# Side-chain replacements in a minibinder against a DUF4180 domain

The target was a DUF4180 domain-containing protein from a Spirochaetota bacterium.

Target sequence: MQFEKRDSPVGTVAVVTMLTNRIEDTGDFLDVLASGASDALVLKVEHLNPAFFDLKTGIAGDMLQKVSTYGKRLLIVGDFDDVESEALRDFIRESNRTGRGVFSNSLETGIAALR

Starting binder: GPITREQWKELVKELSKVLTEEELDVFIYRKIILFGPGPGEEEDFIAVVEDEEFQKKLKNDPEKIEKAKEIVRRVFQ

Co-folded model of the target and the binder:
């Protein structure tokens, strides 16, 4: 896996530029988080198993809990404007407000929103 | 104690018999917002059922609210 390092309001950022395999579960996520060795991790939506966006699987909760446990931040870059689920839209809005886990269609805007 | 993986699967399965898919997603989302993304304990999930935002999504239906509480209690036994 490959990273591009950047600076941000919360410290160093590891932007994933290449993954050999998609992140399927929390174990895969922890491997990527550790390999980035930074204060924040940036992923694209396509790097994640779509099950992340099905809250019932518990995968999103597990990933966010790990991010919190290690004192990190997470940015997911993708198109969230046409999410149809009201619950998922509300979840995204609240997560963006806290700045700990940010969902954005722009890398630069997303990095600037981390807190 | 904190919810186990087996209890989580049971909780989701049993709640889906009473709640719509959207209502269940709201339940899960409200737990994360109110108590963080960790596993959660029985009292956290009961507090989610009692949460004003969640109850509004259930249109304040007292039967759904009570059934949801009963399911949470049962899963943790």
């Amino acid at each position: 896996m490959q990273f591009e390092k950047r600076d941000s309001p919360v410290g160093t950022v590891a932007v994933v530029t290449m993954l050999t395999n998609r992140i399927e579960d929390t174990g895969d996520f922890l491997d990527v988080l550790a390999s980035g060795a930074s204060d924040a991790l940036v992923l694209k939506v396509e790097h994640l198993n779509p099950a992340f966006f099905d809250l019932k699987t518990g995968i999103a909760g597990d990933m966010l809990q790990k991010v919190s446990t290690y004192g990190k931040r997470l940015l997911i870059v993708g198109d969230f404007d046409d999410v149809e689920s009201e619950a998922l839209r509300d979840f995204i809005r609240e997560s963006n407000r806290t700045g700990r886990g940010v969902f954005s269609n722009s890398l630069e805007t997303g990095i600037a929103a981390l807190r | 104690g904190p919810i186990t993986r087996e209890q989580w699967k049971e909780l989701v399965k049993e709640l889906s018999k009473v709640l719509t898919e959207e209502e269940l997603d709201v339940f899960i989302y409200r737990k994360i917002i109110l108590f963080g993304p960790g596993p959660g304990e029985e009292e956290d999930f009961i507090a989610v059922v009692e949460d004003e935002e969640f109850q509004k999504k259930l249109k304040n239906d007292p039967e759904k609210i009570e059934k949801a509480k009963e399911i949470v209690r049962r899963v943790f036994q």

All structures and effects described here were predicted by computer, and none was measured.

## 1. V26R

V26, in the binder's second helix, only grazed the target's A87. With arginine there, predicted binding improved greatly, and this design became the current lead. R26 rested against A87 and formed salt bridges with the target's E86 and D90. A long, positive side chain probably suited this acidic patch because it reached carboxylates that valine could not.

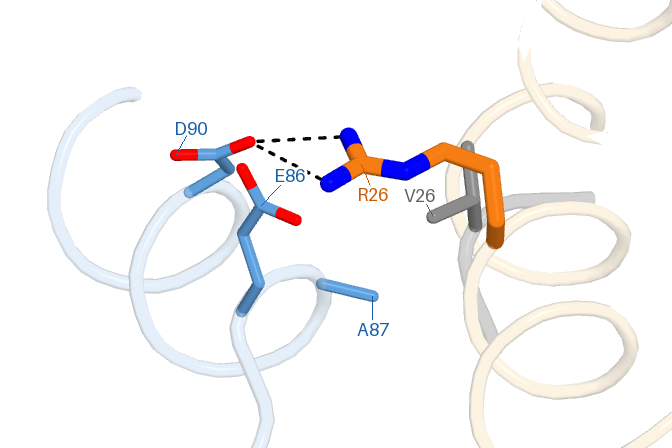
V26R beside target E86, A87 and D90, with the old side chain gray, the new one orange and target residues blue. In every panel, a dashed line is a polar contact in that particular model; the text goes by what most predictions agree on, which may be fewer bonds.

## 2. E21Q and P39M

The binder's E21, in helix 2, formed a salt bridge with target K56, while its loop residue P39 brushed target Q65. Checked in silico, the pair looked like a major downgrade. Q21 hardly reached K56, and M39 found no lasting partner. Losing a charge pair and loosening the loop could each have contributed.

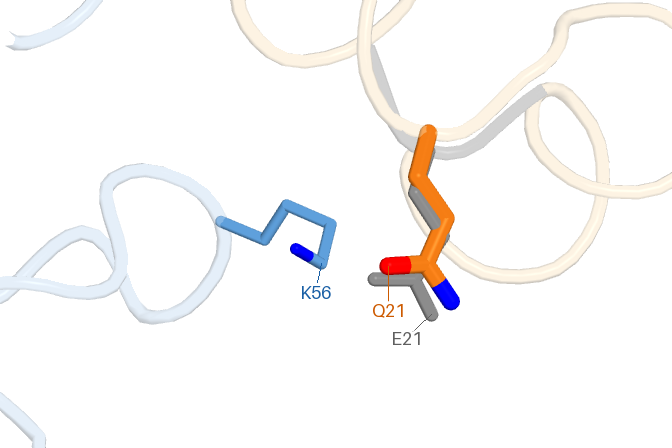
E21Q near target K56.

## 3. E22K and K57D

Binder E22, in helix 2, hydrogen-bonded to the target's S85 and the backbone of E86 and A87. Binder K57, in helix 4, paired with E86. Reversing both charges gave a design predicted to be far looser than the current lead. The model could not place it reliably. Lysine cannot accept the hydrogen bonds that glutamate did, and D57 might have repelled E86.

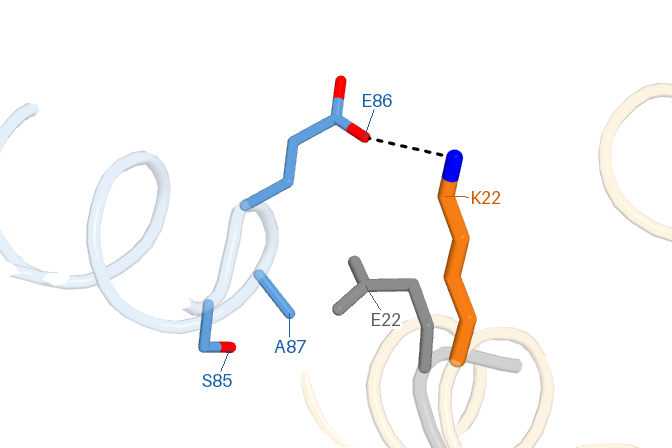
E22K with target S85, E86 and A87.

## 4. Y29L and G38H

Y29, in binder helix 2, lay against target D90 and F91, and G38 in the loop skimmed Q65. The two replacements gave a predicted improvement and were carried forward. L29 settled among the target's L55, A87, L88 and F91, a hydrophobic cluster that plausibly suited leucine. H38 met target Q65 and T69 and hydrogen-bonded to S68. Either could have supplied the gain.

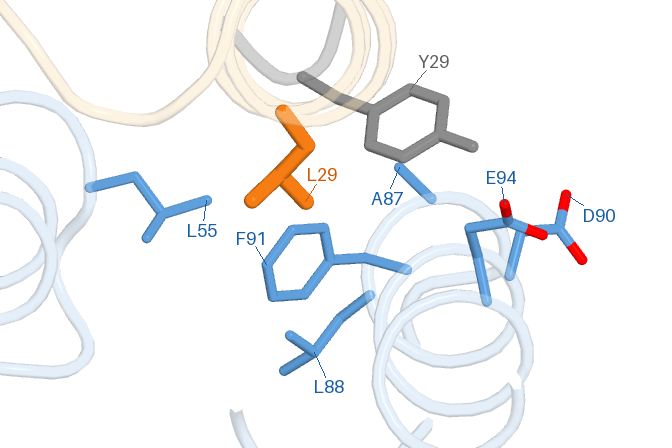
Y29L among target L55, A87, L88, D90, F91 and E94.

## 5. D25E and K31Y

Both positions were in binder helix 2, where D25 touched target L55 and K31 had no regular partner. In the model, this design was a steep step down. E25 kept L55, reached A87 and hydrogen-bonded to S85, while binder E22 lost its bonds to that stretch of the target. The longer acid may have displaced its neighbor. Y31 stayed out of contact, though an effect on the fold remained possible.

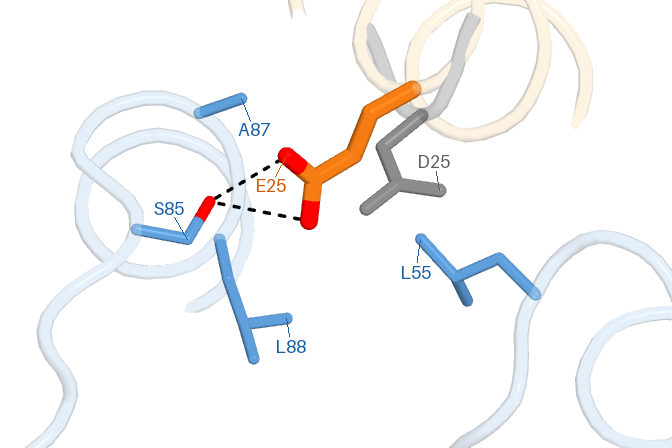
D25E with target L55, S85, A87 and L88.

## 6. I33R and P37F

I33, in binder helix 2, leaned on target F91 and E94, and loop residue P37 on L64 and Q65. The resulting design was probably much looser than the current lead. R33 only brushed E94, F37 kept proline's partners, and binder K57 lost its salt bridge to E86. Arginine apparently gave up hydrophobic contact without finding a charge pair, and the loop may have missed proline's rigidity.

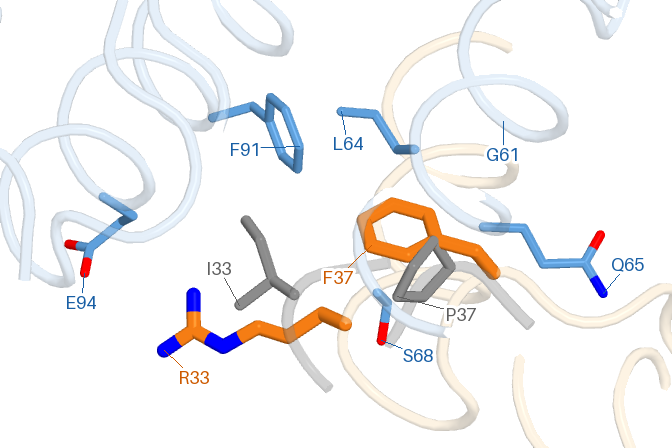
P37F and I33R with target G61, L64, Q65, S68, F91 and E94.

## 7. R5Y and E22W

R5, in binder helix 1, formed a salt bridge with target D62, and binder E22 still hydrogen-bonded to target S85, E86 and A87. With aromatics at both positions, predicted binding regressed sharply. No trustworthy arrangement of the complex emerged. Removing polar anchors from two separate parts of the interface was a plausible cause.

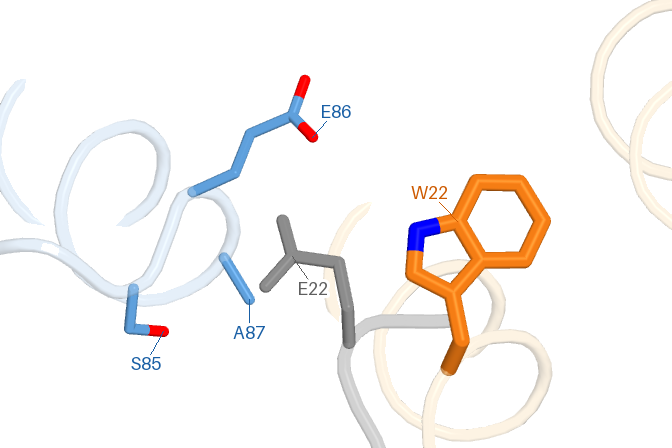
E22W beside target S85, E86 and A87.

## 8. L29D and I33K

Binder L29 sat among target L55, A87, L88 and F91, and I33, a helical turn away, touched F91 and E94. The calculation showed an upgrade, making this the current lead.

The binder shifted on the target. K33 formed salt bridges with E86 and D90, and D29 lay against E86 and A87, close to the like charges of E86 and D90. Binder R5 and W8 gained hydrogen bonds to the backbone of target T57 and L55, respectively, while E22 lost its bonds to S85 and E86. The positive K33 and R26 may have offset the repulsion around D29, and the gain could have come from the new placement as a whole.

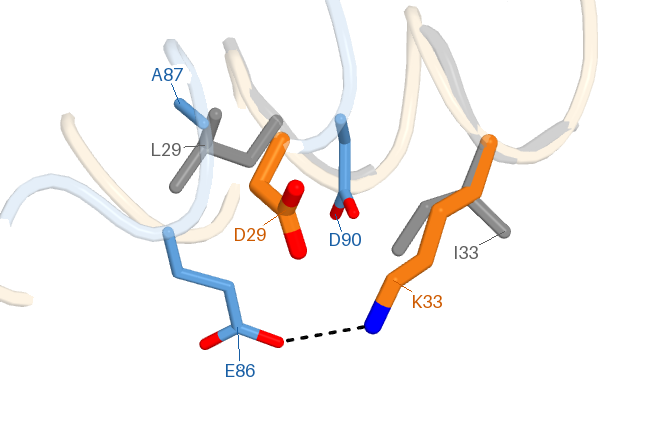
L29D and I33K with target E86, A87 and D90, the old binder overlaid on the new pose.

## 9. L24Q and D25V

These neighbors in binder helix 2 both engaged target K56, L24 through packing and D25 through a salt bridge. Replacing them probably left the design far weaker than the current lead. Its position on the target was uncertain. Lysine offers a greasy stem and a charged tip, and these replacements presumably removed the match for each.

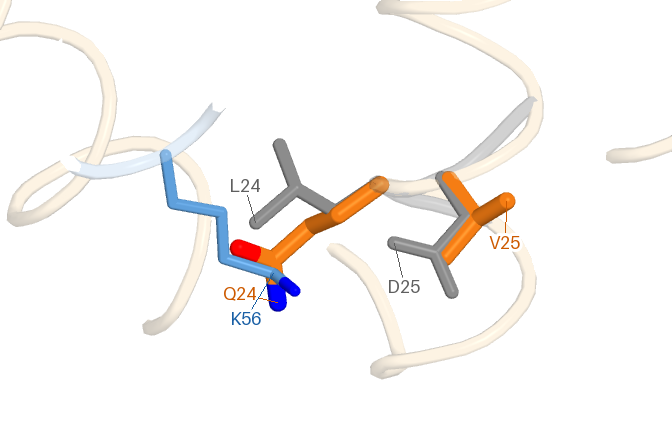
D25V and L24Q near target K56, the variant overlaid on the earlier design's pose.

## 10. I32N and P39L

I32, in binder helix 2, nestled against target A87, D90, F91 and E94, while loop residue P39 touched G61 and Q65. The computed result was a large regression. N32 made only glancing contact with L55, F91 and E94, and L39 moved toward G58, G61 and D62. Binder K33 also lost its bridge to E86. A polar amide probably covered F91 poorly, though the loop replacement may have shared the blame.

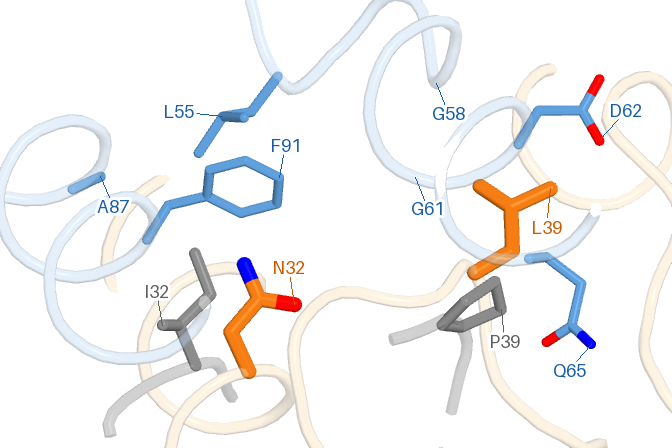
I32N and P39L with target L55, G58, G61, D62, Q65, A87 and F91.

## 11. R5Y and P39V

Binder R5 now hydrogen-bonded to the backbone of target T57 and lay over G58 and I59, while P39 touched G61 and Q65. In silico, this pair looked like a downgrade. Y5 covered G58, I59 and D62 but lacked the hydrogen bond, and V39 kept only Q65. Both losses could have mattered, as could the removal of a positive charge near D62.

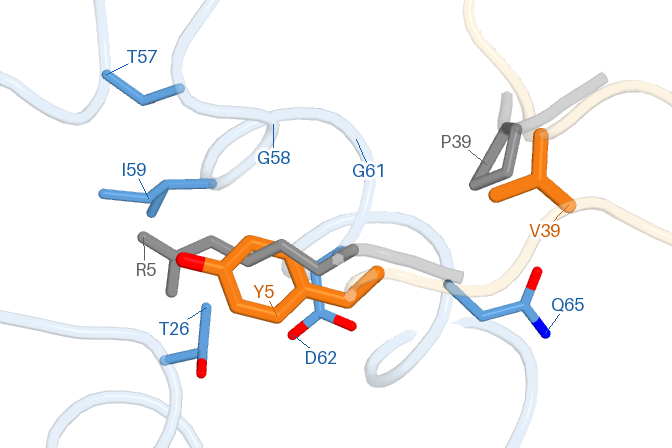
R5Y and P39V with target T26, T57, G58, I59, G61, D62 and Q65.

## 12. W8L and D29M

W8, in binder helix 1, covered target G58 and hydrogen-bonded to the backbone of L55 and K56. Binder D29 touched target E86 and A87. This design was expected to bind much more loosely than the current lead. The binder moved again, with L8 scarcely reaching T57 and G58, and M29 resting on F91. Leucine lacks tryptophan's broad ring and hydrogen-bond donor, which likely hurt, although M29 may also have driven the shift.

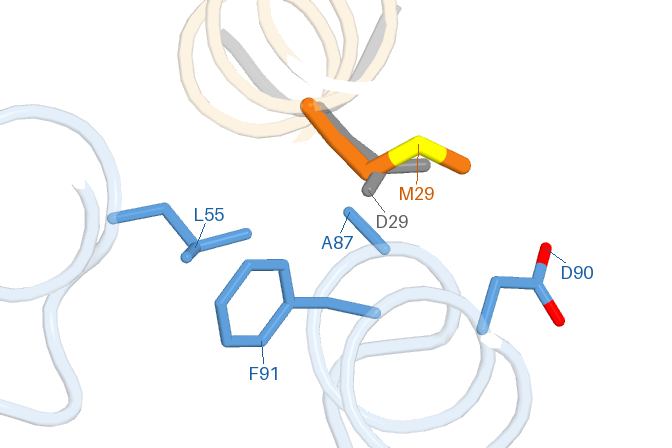
D29M with target L55, A87, D90 and F91, the old binder overlaid on the new pose.

## 13. D29P and P39Q

Binder D29 faced target E86 and A87, and P39 met G61 and Q65. Predicted binding fell far below that of the current lead, and the model settled on no dependable placement. Proline inside helix 2 would break a backbone hydrogen bond and could have distorted the binding face, while Q39 may have made the loop floppier.

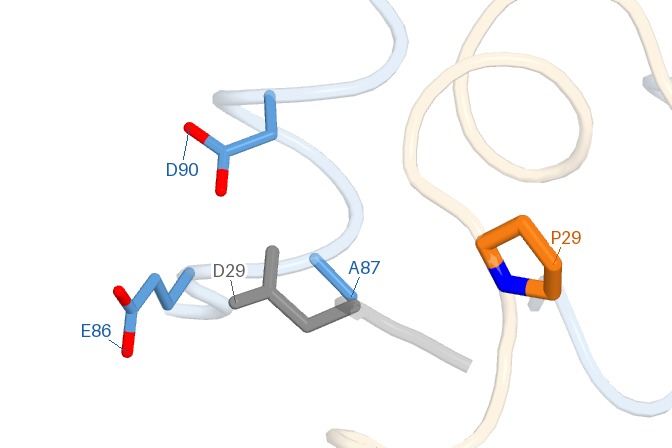
D29P near target E86, A87 and D90, the variant overlaid on the earlier design's pose.

## 14. R26W and K33F

Binder R26 formed a salt bridge with target E86, and K33 with both E86 and D90. The aromatic pair modelled as a step backward. Neither W26 nor F33 held a consistent contact, suggesting that large neutral rings could not substitute for charge pairing at this acidic patch.

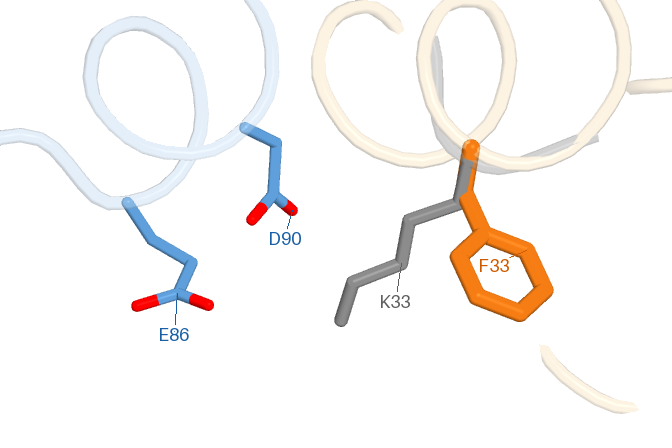
K33F beside target E86 and D90.

## 15. R5L and D29N

Binder R5 engaged the target's T57 backbone, G58 and I59, while D29 sat by the acidic E86 and D90. This design was probably looser than the current lead. N29 kept aspartate's packing and hydrogen-bonded to D90, which seemed favorable, but L5 retained only G58. That made position 5 the likelier source of the loss, though it was not tested alone.

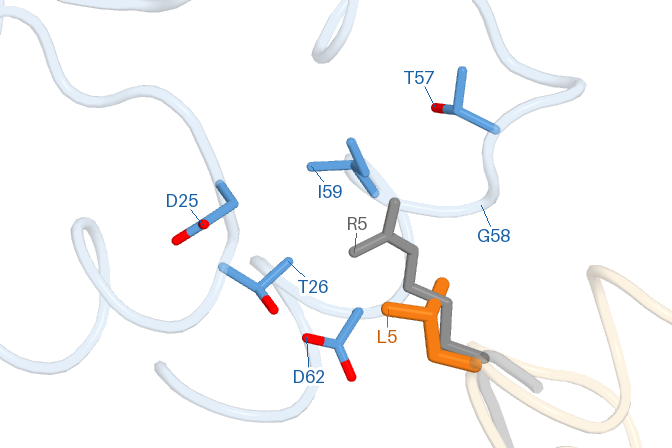
R5L with target D25, T26, T57, G58, I59 and D62.

## 16. R5K and K33Q

Binder R5 hydrogen-bonded to the target's T57 backbone, and K33 bridged to E86 and D90. The prediction was essentially unchanged, so the current lead stayed. K5 still covered G58 and I59 without the hydrogen bond, Q33 hydrogen-bonded to D90, and binder E21 gained a salt bridge to target K56. Length and positive charge may therefore have sufficed at position 5, and a polar partner for D90 at position 33.

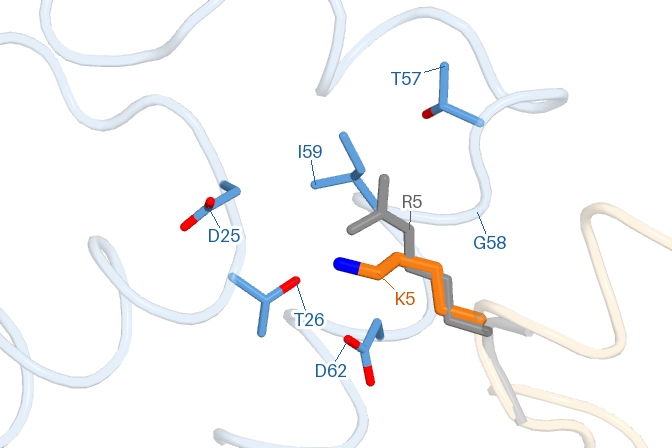
R5K with target D25, T26, T57, G58, I59 and D62.

## 17. H38G

In the current lead, binder loop residue H38 had no persistent contact with the target. Restoring the original glycine looked like a downgrade in the model. G38 made no lasting contact either, but neighboring P39 lost touch with target G61. Direct contacts at position 38 did not explain the result; glycine's flexibility may have unsettled the loop.

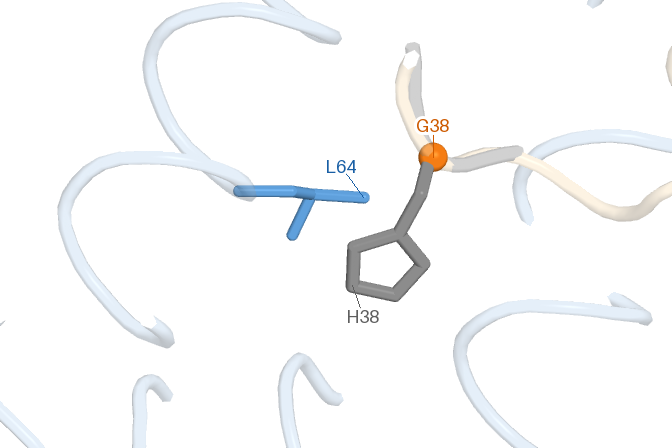
H38G near target L64.

## 18. E21A and I32V

Binder E21 only skimmed target K56, while I32 touched A87, D90, F91 and E94. The trimmed design was predicted to be weaker than the current lead. A21 lost contact, V32 no longer reached A87, and binder D25 lost its salt bridge to K56. Slightly poorer filling near F91 and less negative charge near K56 were both plausible causes.

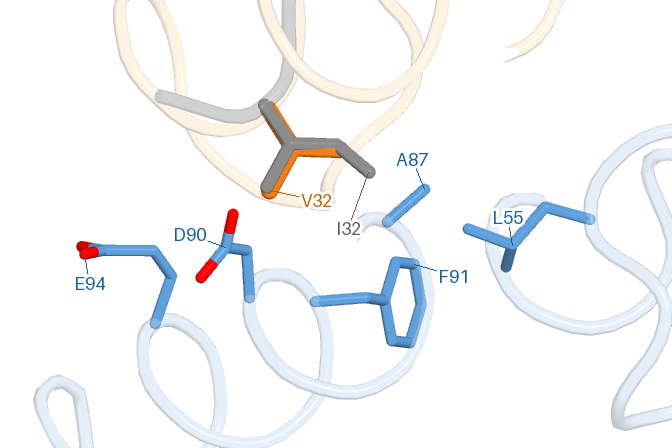
I32V with target L55, A87, D90, F91 and E94.

## What the predictions favored for this target

The best binder was design 8, carrying V26R, Y29D, I33K and G38H. Its interface was modelled with confidence, and its predicted binding was far better than that of the starting design.

Final binder: GPITREQWKELVKELSKVLTEEELDRFIDRKIKLFGPHPGEEEDFIAVVEDEEFQKKLKNDPEKIEKAKEIVRRVFQ

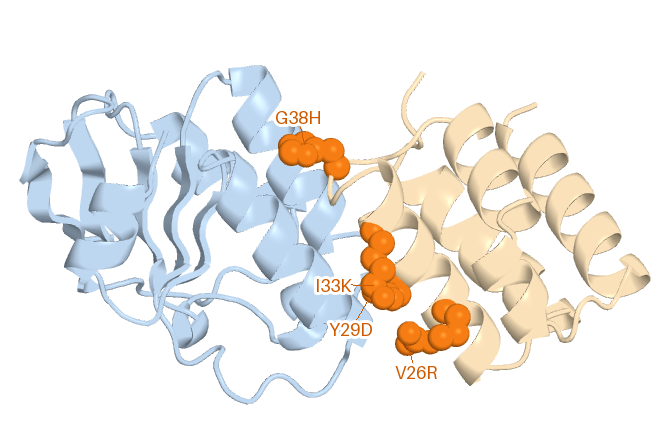
The final complex, with the target pale blue, the binder pale orange and side chains that differ from the start as orange spheres.

Most replacements came in pairs, so only R26 and H38 had individual support. At the target's acidic E86 and D90, the predictions favored arginine at binder position 26 and lysine, or perhaps glutamine, at 33. Position 29 depended on the placement, with leucine fitting the earlier one and aspartate the later.

Along target L55 to I59, they favored a long positive residue at binder position 5, tryptophan at 8, and leucine at 24 beside aspartate at 25 to engage K56. Target F91 was best served by isoleucine at 32, and the surface around G61, L64 and Q65 by a loop of P37, H38 and P39.

The predictions argued against aromatics in place of the charged anchors, proline within helix 2, smaller or polar residues at 32, glycine at 38, and loss of the loop prolines or of the binder's acids at 21, 22 and 25.